# A minibinder against a DUF86 domain-containing protein

A loop phenylalanine stands out at this site on the target, a bacterial DUF86 domain-containing protein. The site also includes valines, lysines and an arginine.

Target sequence: MREIRDYLADIKIECEYLISRSKGLGYEEFIQNEELKRAFVRSLEVIGEAAKHIPEELREKFAKIKWKNVVAMRNVLIHEYFGVDYKVIWKTVKVRIPELYGVIMDMIEEVDKSQKGGCG

Starting binder, 83 residues: ESEFARLLRGFLSGEKDPERRERLVRDLARARREVRRLGERADEDEVEELYRRIARRNGYSEKEVELIIYFILIIADVIDDDQ

Computed backbone of the complex, before any changes:
């Protein structure tokens, strides 16, 4: 069984990738690059899967993020019934991932603080 | 045509029944316009159930309904609703 910190770290790593790789990139460049499209889909899948393992009480402390939507992203991206719209993926990466990243950093601090016993 | 309708139609591009797809897109887009007219008074749970009813009424299975609702939640999070 993986620890909560490990799932948060997975999300952090994927957010950092998405932010860094999309920096200075335009949508036209993204849509023309099959490797990037696959990589962004994969990163969002990892984020959504890891988010499923965050305990409800921790999610409630960080409700600024709509966690239902983060988890749902994986379900939409991996299903074959209706297809995937890469414009939605691009908007998610540019608009929502930076917000998620900031919250994830705060969550990691919260977890790390609760694990530190202070003796001075 | 609204960005919501375009994105939803793209999501449903794999649909085997084009007439059902177009009915669903039209019905959901109409419902969304009504929900947006209500603004902050719209209850999120009631809105979601409305969309579920529309999808069921258009003949989608419960599995398909769940995927449609998940997609709507995703696009509501990222679209610019200045229409």
């Amino acid at each position: 069984m993986r620890e909560i910190r490990d799932y948060l770290a997975d999300i952090k790593i994927e957010c950092e990738y998405l932010i860094s790789r999309s920096k200075g990139l335009g949508y036209e460049e993204f849509i023309q690059n099959e490797e990037l499209k696959r990589a962004f889909v994969r990163s969002l899948e990892v984020i959504g899967e890891a988010a499923k393992h965050i305990p409800e009480e921790l999610r409630e402390k960080f409700a600024k993020i709509k966690w239902k939507n983060v988890v749902a992203m994986r379900n939409v991206l991996i299903h074959e019934y209706f297809g995937v719209d890469y414009k939605v993926i691009w908007k998610t990466v540019k608009v929502r991932i930076p917000e998620l990243y900031g919250v994830i950093m705060d969550m990691i601090e919260e977890v790390d603080k609760s694990q530190k016993g202070g003796c001075g | 045509e609204s960005e919501f309708a375009r994105l939803l139609r793209g999501f449903l591009s794999g649909e085997k029944d084009p007439e059902r797809r177009e009915r669903l897109v039209r019905d959901l887009a109409r419902a969304r316009r009504e929900v947006r007219r209500l603004g902050e008074r719209a209850d999120e749970d009631e809105v979601e159930e409305l969309y579920r009813r529309i999808a069921r009424r258009n003949g989608y299975s419960e599995k398909e309904v769940e995927l449609i609702i998940y997609f709507i939640l995703i696009i509501a999070d990222v679209i610019d609703d200045d229409q």

The binder initially meets the target mainly through helices 1 and 4, both of which touch that phenylalanine, Phe82. All structures and binding outcomes here are computed predictions, not measurements.

## 1. D77V

Binder Asp77, in helix 4, lies against target Arg96 and shares a backbone hydrogen bond with it. The predicted outcome for D77V, compared with the starting design, is a loss. The variant has no reliably modelled pose and is dropped. An acidic side chain plausibly suits this basic neighbour better than valine does.

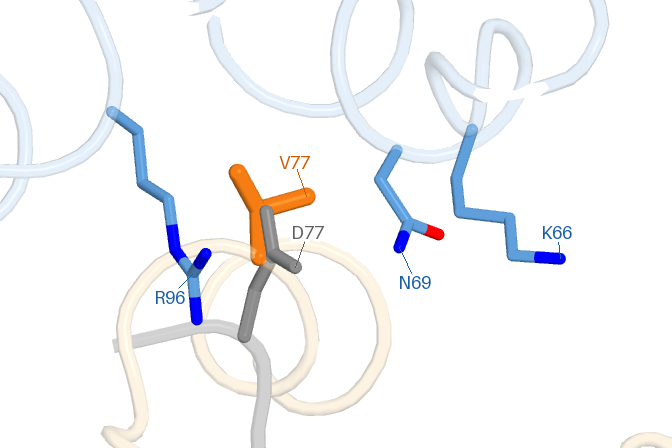
D77V near target Lys66, Asn69 and Arg96, with the old side chain gray, the new one orange and target residues blue. These views use one predicted model apiece and draw its polar contacts as dashes; the discussion ignores those that don't recur across predictions.

## 2. G10S and V78L

Binder Gly10, in helix 1, has no consistent contact, while Val78, in helix 4, rests on target Lys91 and Thr92. Predicted binding after G10S and V78L is better than that of the starting design, and both are kept.

Ser10 hydrogen-bonds to target Asp85, and Leu78 meets target Lys91 and Arg96. Binder Asp77 shifts its packing from target Arg96 to Lys66. The added hydroxyl, the longer leucine or both could be responsible.

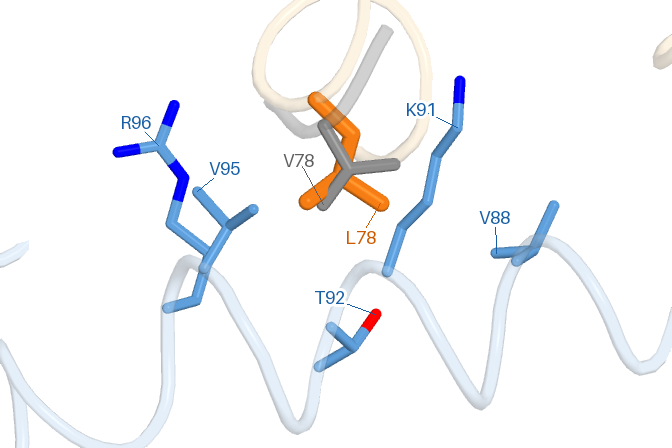
V78L among target Val88, Lys91, Thr92, Val95 and Arg96.

## 3. D82E

Binder Asp82, at the end of helix 4, makes no lasting target contact. Following D82E, the binder is expected to bind about as tightly as the best design so far. Glu82 only grazes target Lys91, so the extra length probably adds little. Aspartate stays.

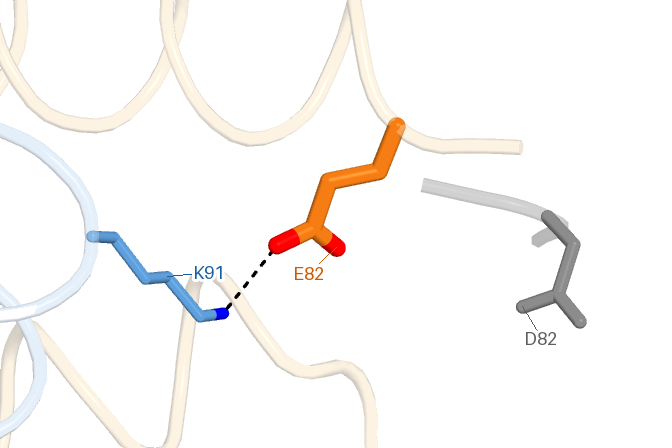
D82E beside target Lys91, with the old binder overlaid on the new pose.

## 4. F11W

Binder Phe11, in helix 1, contacts target Val76 and Phe82, and its backbone hydrogen-bonds to that of target Gly83. For F11W, the computed outcome against the best design so far is a loss.

Trp11 still meets target Phe82 and hydrogen-bonds to the Val76 backbone, but the Gly83 bond disappears. Binder Ile74 leaves target Ala72 and Met73, while binder Tyr70 and Leu78 pick up target Val76 and Val95, respectively. The larger ring may shift the whole binder, and it is not kept.

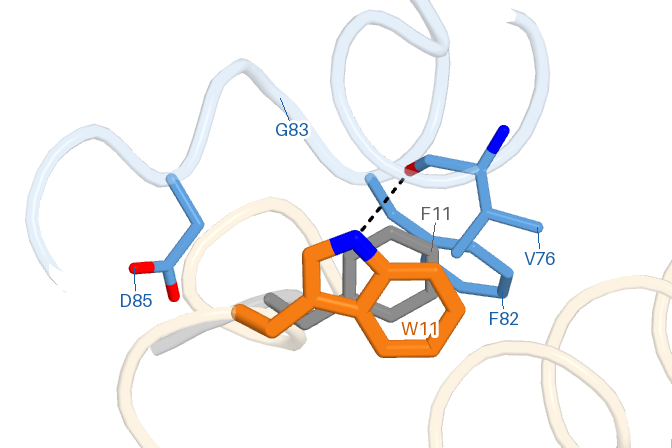
F11W with target Val76, Phe82, Gly83 and Asp85.

## 5. L67A

Binder Leu67, in helix 4, nestles against target Asn75, His79 and Phe82. Modelled binding after L67A is worse than that of the best design so far. No dependable pose emerges, but alanine is probably too short to fill this space. Leucine is retained.

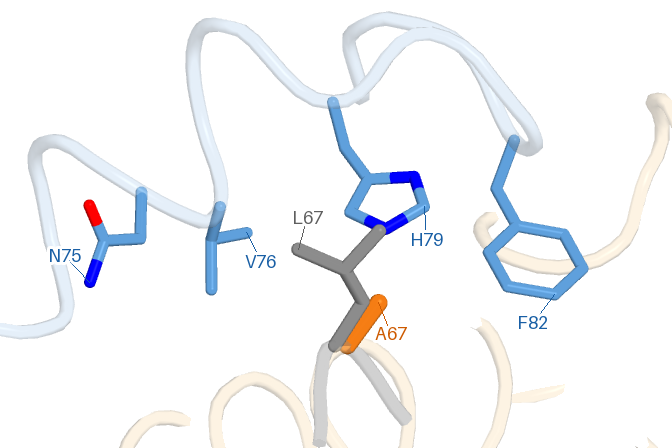
L67A facing target Asn75, Val76, His79 and Phe82.

## 6. L12I and E64I

Binder Leu12, in helix 1, and Glu64, in helix 4, both touch target Phe82. Following L12I and E64I, the binder is predicted to bind less tightly, and neither is kept. Its placement is uncertain, so contacts cannot explain the loss or assign it to either mutation.

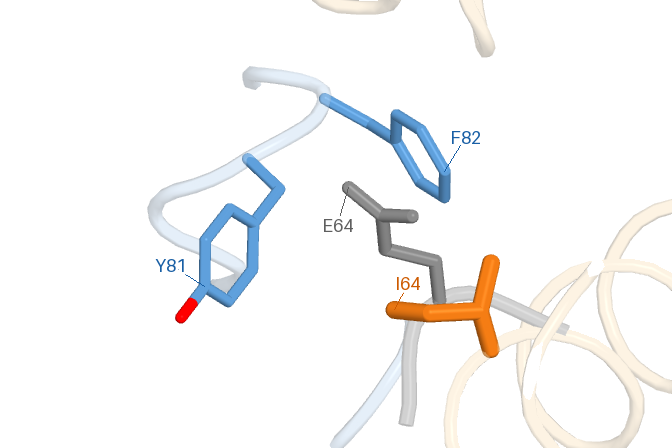
E64I beside target Tyr81 and Phe82.

## 7. Y70Q

Binder Tyr70, in helix 4, lies on target Ala72 and Asn75. The predicted outcome for Y70Q, relative to the best design so far, is a large gain, and the mutation is carried forward.

Gln70 keeps the Ala72 contact and hydrogen-bonds to Asn75. Binder Phe11 and Phe71 now reach target Val84, and binder Leu67 reaches target Val76. The slimmer amide seems to give the asparagine a polar partner while letting the hydrophobic face settle closer.

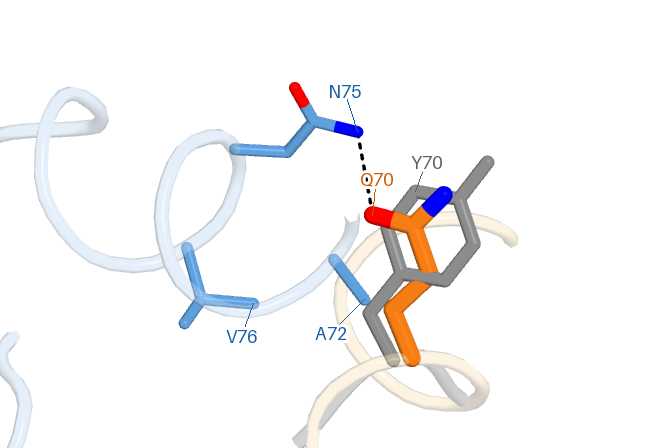
Y70Q with target Ala72, Asn75 and Val76.

## 8. I75V

Binder Ile75, in helix 4, contacts target Val88. Computed binding after I75V is on par with that of the best design so far. Valine makes the same contact, suggesting that one methyl group is dispensable here. Isoleucine remains.

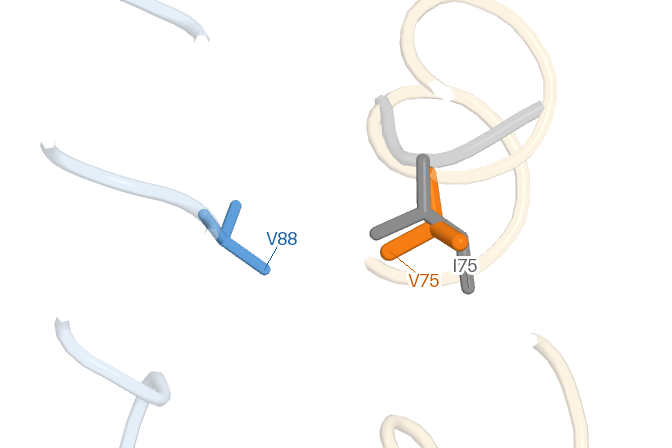
I75V opposite target Val88.

## 9. G14K

Binder Gly14, in the loop after helix 1, just brushes target Tyr81. Following G14K, the binder is expected to bind far less tightly, so glycine stays.

Lys14 only skims target Tyr81, Phe82 and Gly83. Binder Gln70 loses its hydrogen bond to target Asn75, binder Leu67 leaves target Val76, and binder Phe71 trades target Val84 for Val76. Lysine may crowd or reshape the loop enough to unsettle helix 4.

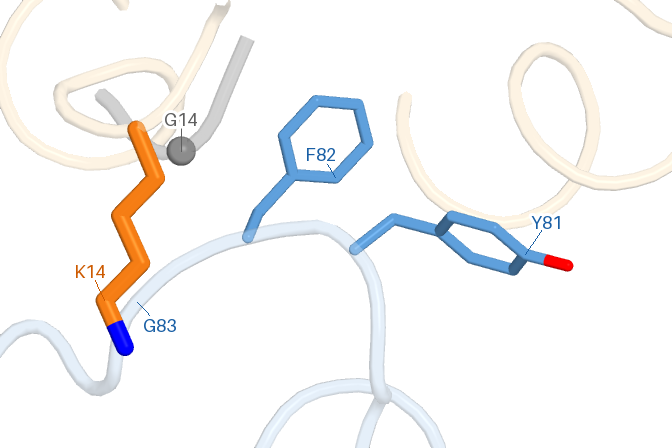
G14K next to target Tyr81, Phe82 and Gly83.

## 10. L12D

Binder Leu12 leans on target Phe82. Against the best design so far, the modelled outcome for L12D is a large loss, and it is discarded. Asp12 hardly reaches the ring. A short, charged side chain is probably a poor partner for this nonpolar surface.

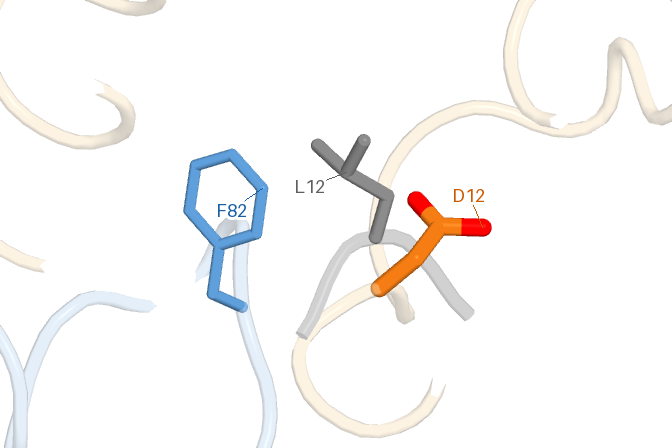
L12D beside target Phe82.

## 11. F11Y

Binder Phe11 now contacts target Val76, Phe82 and Val84, alongside its backbone bond to Gly83. Predicted binding after F11Y is worse than that of the best design so far.

Tyr11 holds the target loop from Phe82 to Val84, backbone bond included, but both it and binder Leu67 lose target Val76. The hydroxyl likely fits poorly in this hydrophobic cluster. Phenylalanine is retained.

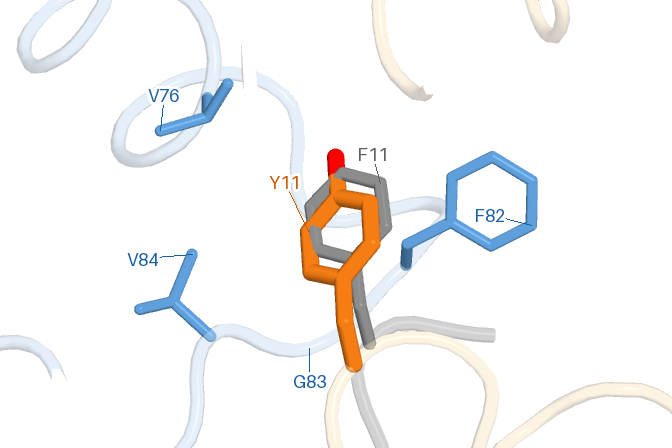
F11Y among target Val76, Phe82, Gly83 and Val84.

## 12. D45E, K63R and L73M

Binder Asp45, in helix 3, and Lys63, in helix 4, have no stable target contacts, while binder Leu73 shares a backbone hydrogen bond with target Asn69. Following D45E, K63R and L73M, the binder is predicted to bind more tightly, and all three are kept.

Glu45 still has no regular partner, Arg63 grazes target His79, and binder Met73 preserves the backbone bond. These small differences neither explain the gain nor single out a mutation.

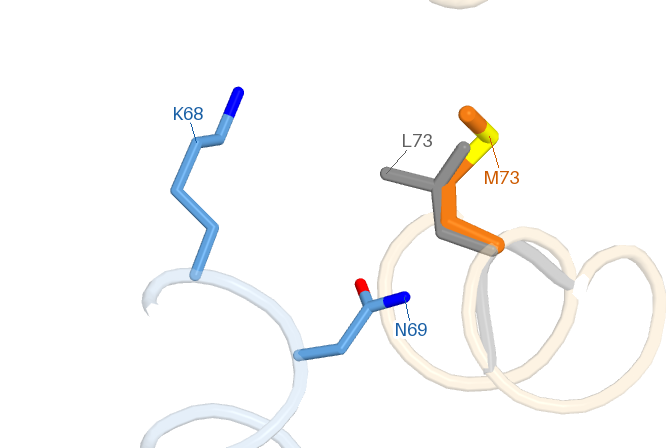
L73M near target Lys68 and Asn69.

## 13. I75Q

Binder Ile75 sits against target Val88. The computed outcome for I75Q, compared with the best design so far, is a large loss. The variant yields no trustworthy pose and is dropped. Since valine is tolerated here, the likely problem is burying a polar amide against a hydrophobic partner.

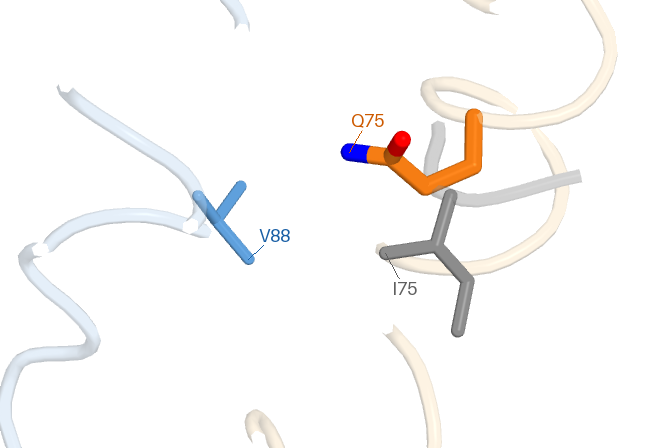
I75Q opposite target Val88.

## 14. D81A

Binder Asp81, late in helix 4, has no persistent contact. Modelled binding after D81A is better than that of the best design so far, and alanine is carried forward.

Ala81 lightly touches target Val95 and Arg96, which hardly accounts for the gain. Alanine's preference for helices, or the removal of a charge near the valine, may contribute.

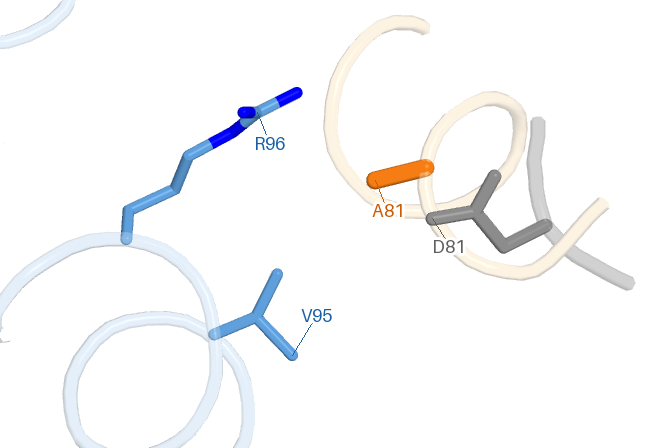
D81A near target Val95 and Arg96.

## 15. K16R, R63E and F71H

Binder loop residue Lys16 brushes target Tyr81, binder Arg63 brushes target His79, and binder Phe71, in helix 4, rests on target Val84 and Val88. Following K16R, R63E and F71H, the binder is expected to bind far less tightly, and none is kept.

Arg16 and Glu63 make no lasting contacts. His71 meets target Val76, Asp85 and Val88, hydrogen-bonding to the aspartate. Helix 1 rearranges its contacts, with binder Phe11 losing target Val76 and swapping its Gly83 backbone bond for one to Asp85. A polar ring among valines is a plausible cause, although F71H is not tested alone.

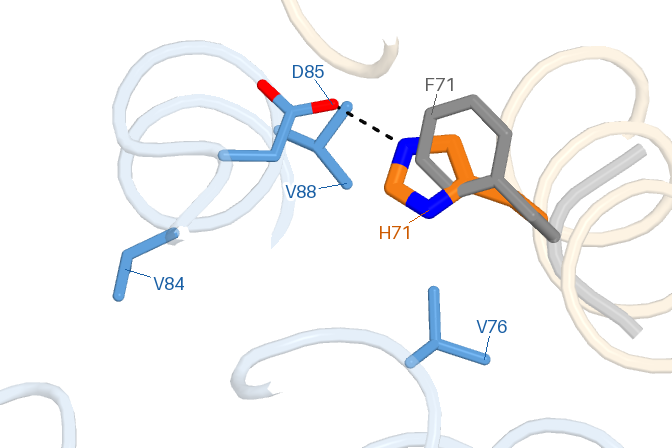
F71H among target Val76, Val84, Asp85 and Val88.

## 16. F11N

Binder Phe11 spans target Val76, Phe82 and Val84 and bonds to the Gly83 backbone. For F11N, the predicted outcome against the best design so far is a large loss, so it is set aside.

Asn11 exchanges those contacts for packing and a hydrogen bond with target Asp85. Binder Leu7, Leu67 and Phe71 also lose contacts. The polar bond apparently cannot replace a ring that supports the surrounding packing.

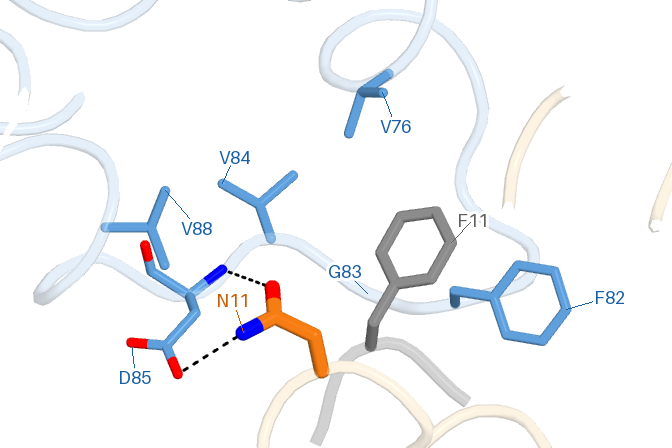
F11N with target Val76, Phe82, Gly83, Val84, Asp85 and Val88.

## 17. R63D

Binder Arg63 makes glancing contact with target His79. Computed binding after R63D is on par with that of the best design so far, and arginine stays. Asp63 has no consistent partner. Charge here seems to matter little, making R63E an unlikely cause of the loss in variant 15.

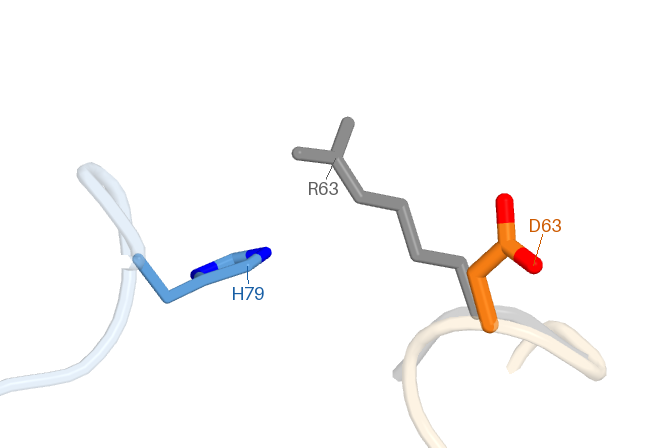
R63D near target His79.

## 18. F11T, G14F and E15V

Binder Phe11 engages target Val76 and the loop from Phe82 to Val84, while binder loop residues Gly14 and Glu15 skim target Tyr81. Following F11T, G14F and E15V, the binder is predicted to bind less tightly, and the set is discarded.

Thr11 retains only target Phe82, Phe14 lies on target Tyr81 and Phe82, and Val15 has no stable contact. Binder Phe71 gains target Phe82, but binder Leu12 and Glu64 lose it. The new ring may partly offset removal of the old one, though the effects cannot be separated.

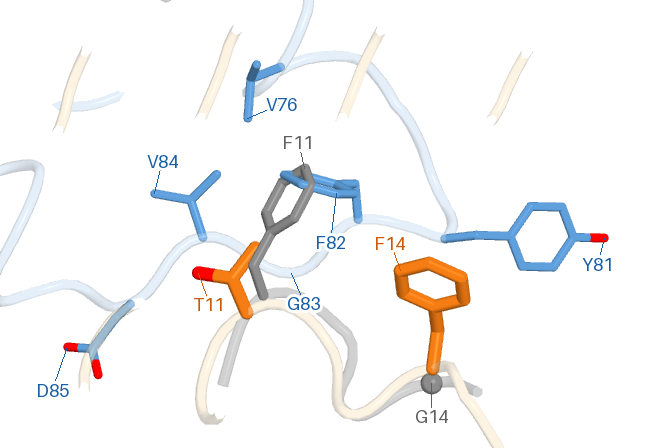
F11T and G14F with target Val76, Tyr81, Phe82, Gly83, Val84 and Asp85.

## The resulting design

The best design overall is variant 14, which carries G10S, D45E, K63R, Y70Q, L73M, V78L and D81A. It is predicted to bind far better than the start, with a confidently modelled interface.

Final sequence: ESEFARLLRSFLSGEKDPERRERLVRDLARARREVRRLGERADEEEVEELYRRIARRNGYSEREVELIIQFIMIIADLIDADQ

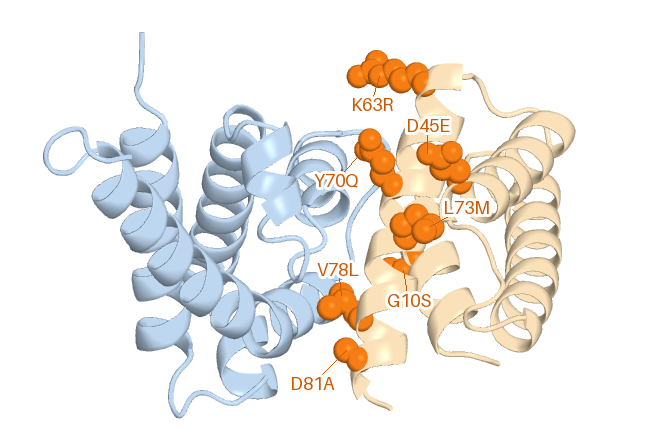
The final complex, with the target pale blue, the binder pale orange and side chains that differ from the start as orange spheres.

## What this target wants

The predictions favor a closely fitted hydrophobic face over target Val76, Phe82, Val84 and Val88. At binder position 11, phenylalanine outperforms both larger rings and a small amide. Leucines suit binder positions 12 and 67, and position 75 takes isoleucine or valine. Binder Leu7, Ile68, Phe71 and Ile74 complete the face, though none is varied alone.

Around this face, the models favor polar partners, notably binder Gln70 for target Asn75 and binder Asp77, which in the final complex forms salt bridges with target Lys66 and Arg96. Alanine is preferred to aspartate at binder position 81. Ser10 with Leu78, and Glu45 with Arg63 and Met73, are supported only as sets. Binder position 63 tolerates charge reversal, and position 82 accepts either acid.

The predictions argue against polar side chains at binder positions 11, 12 and 75, and possibly 71. They also disfavor shortening Leu67 to alanine, replacing Asp77 with valine, and putting lysine in place of loop Gly14.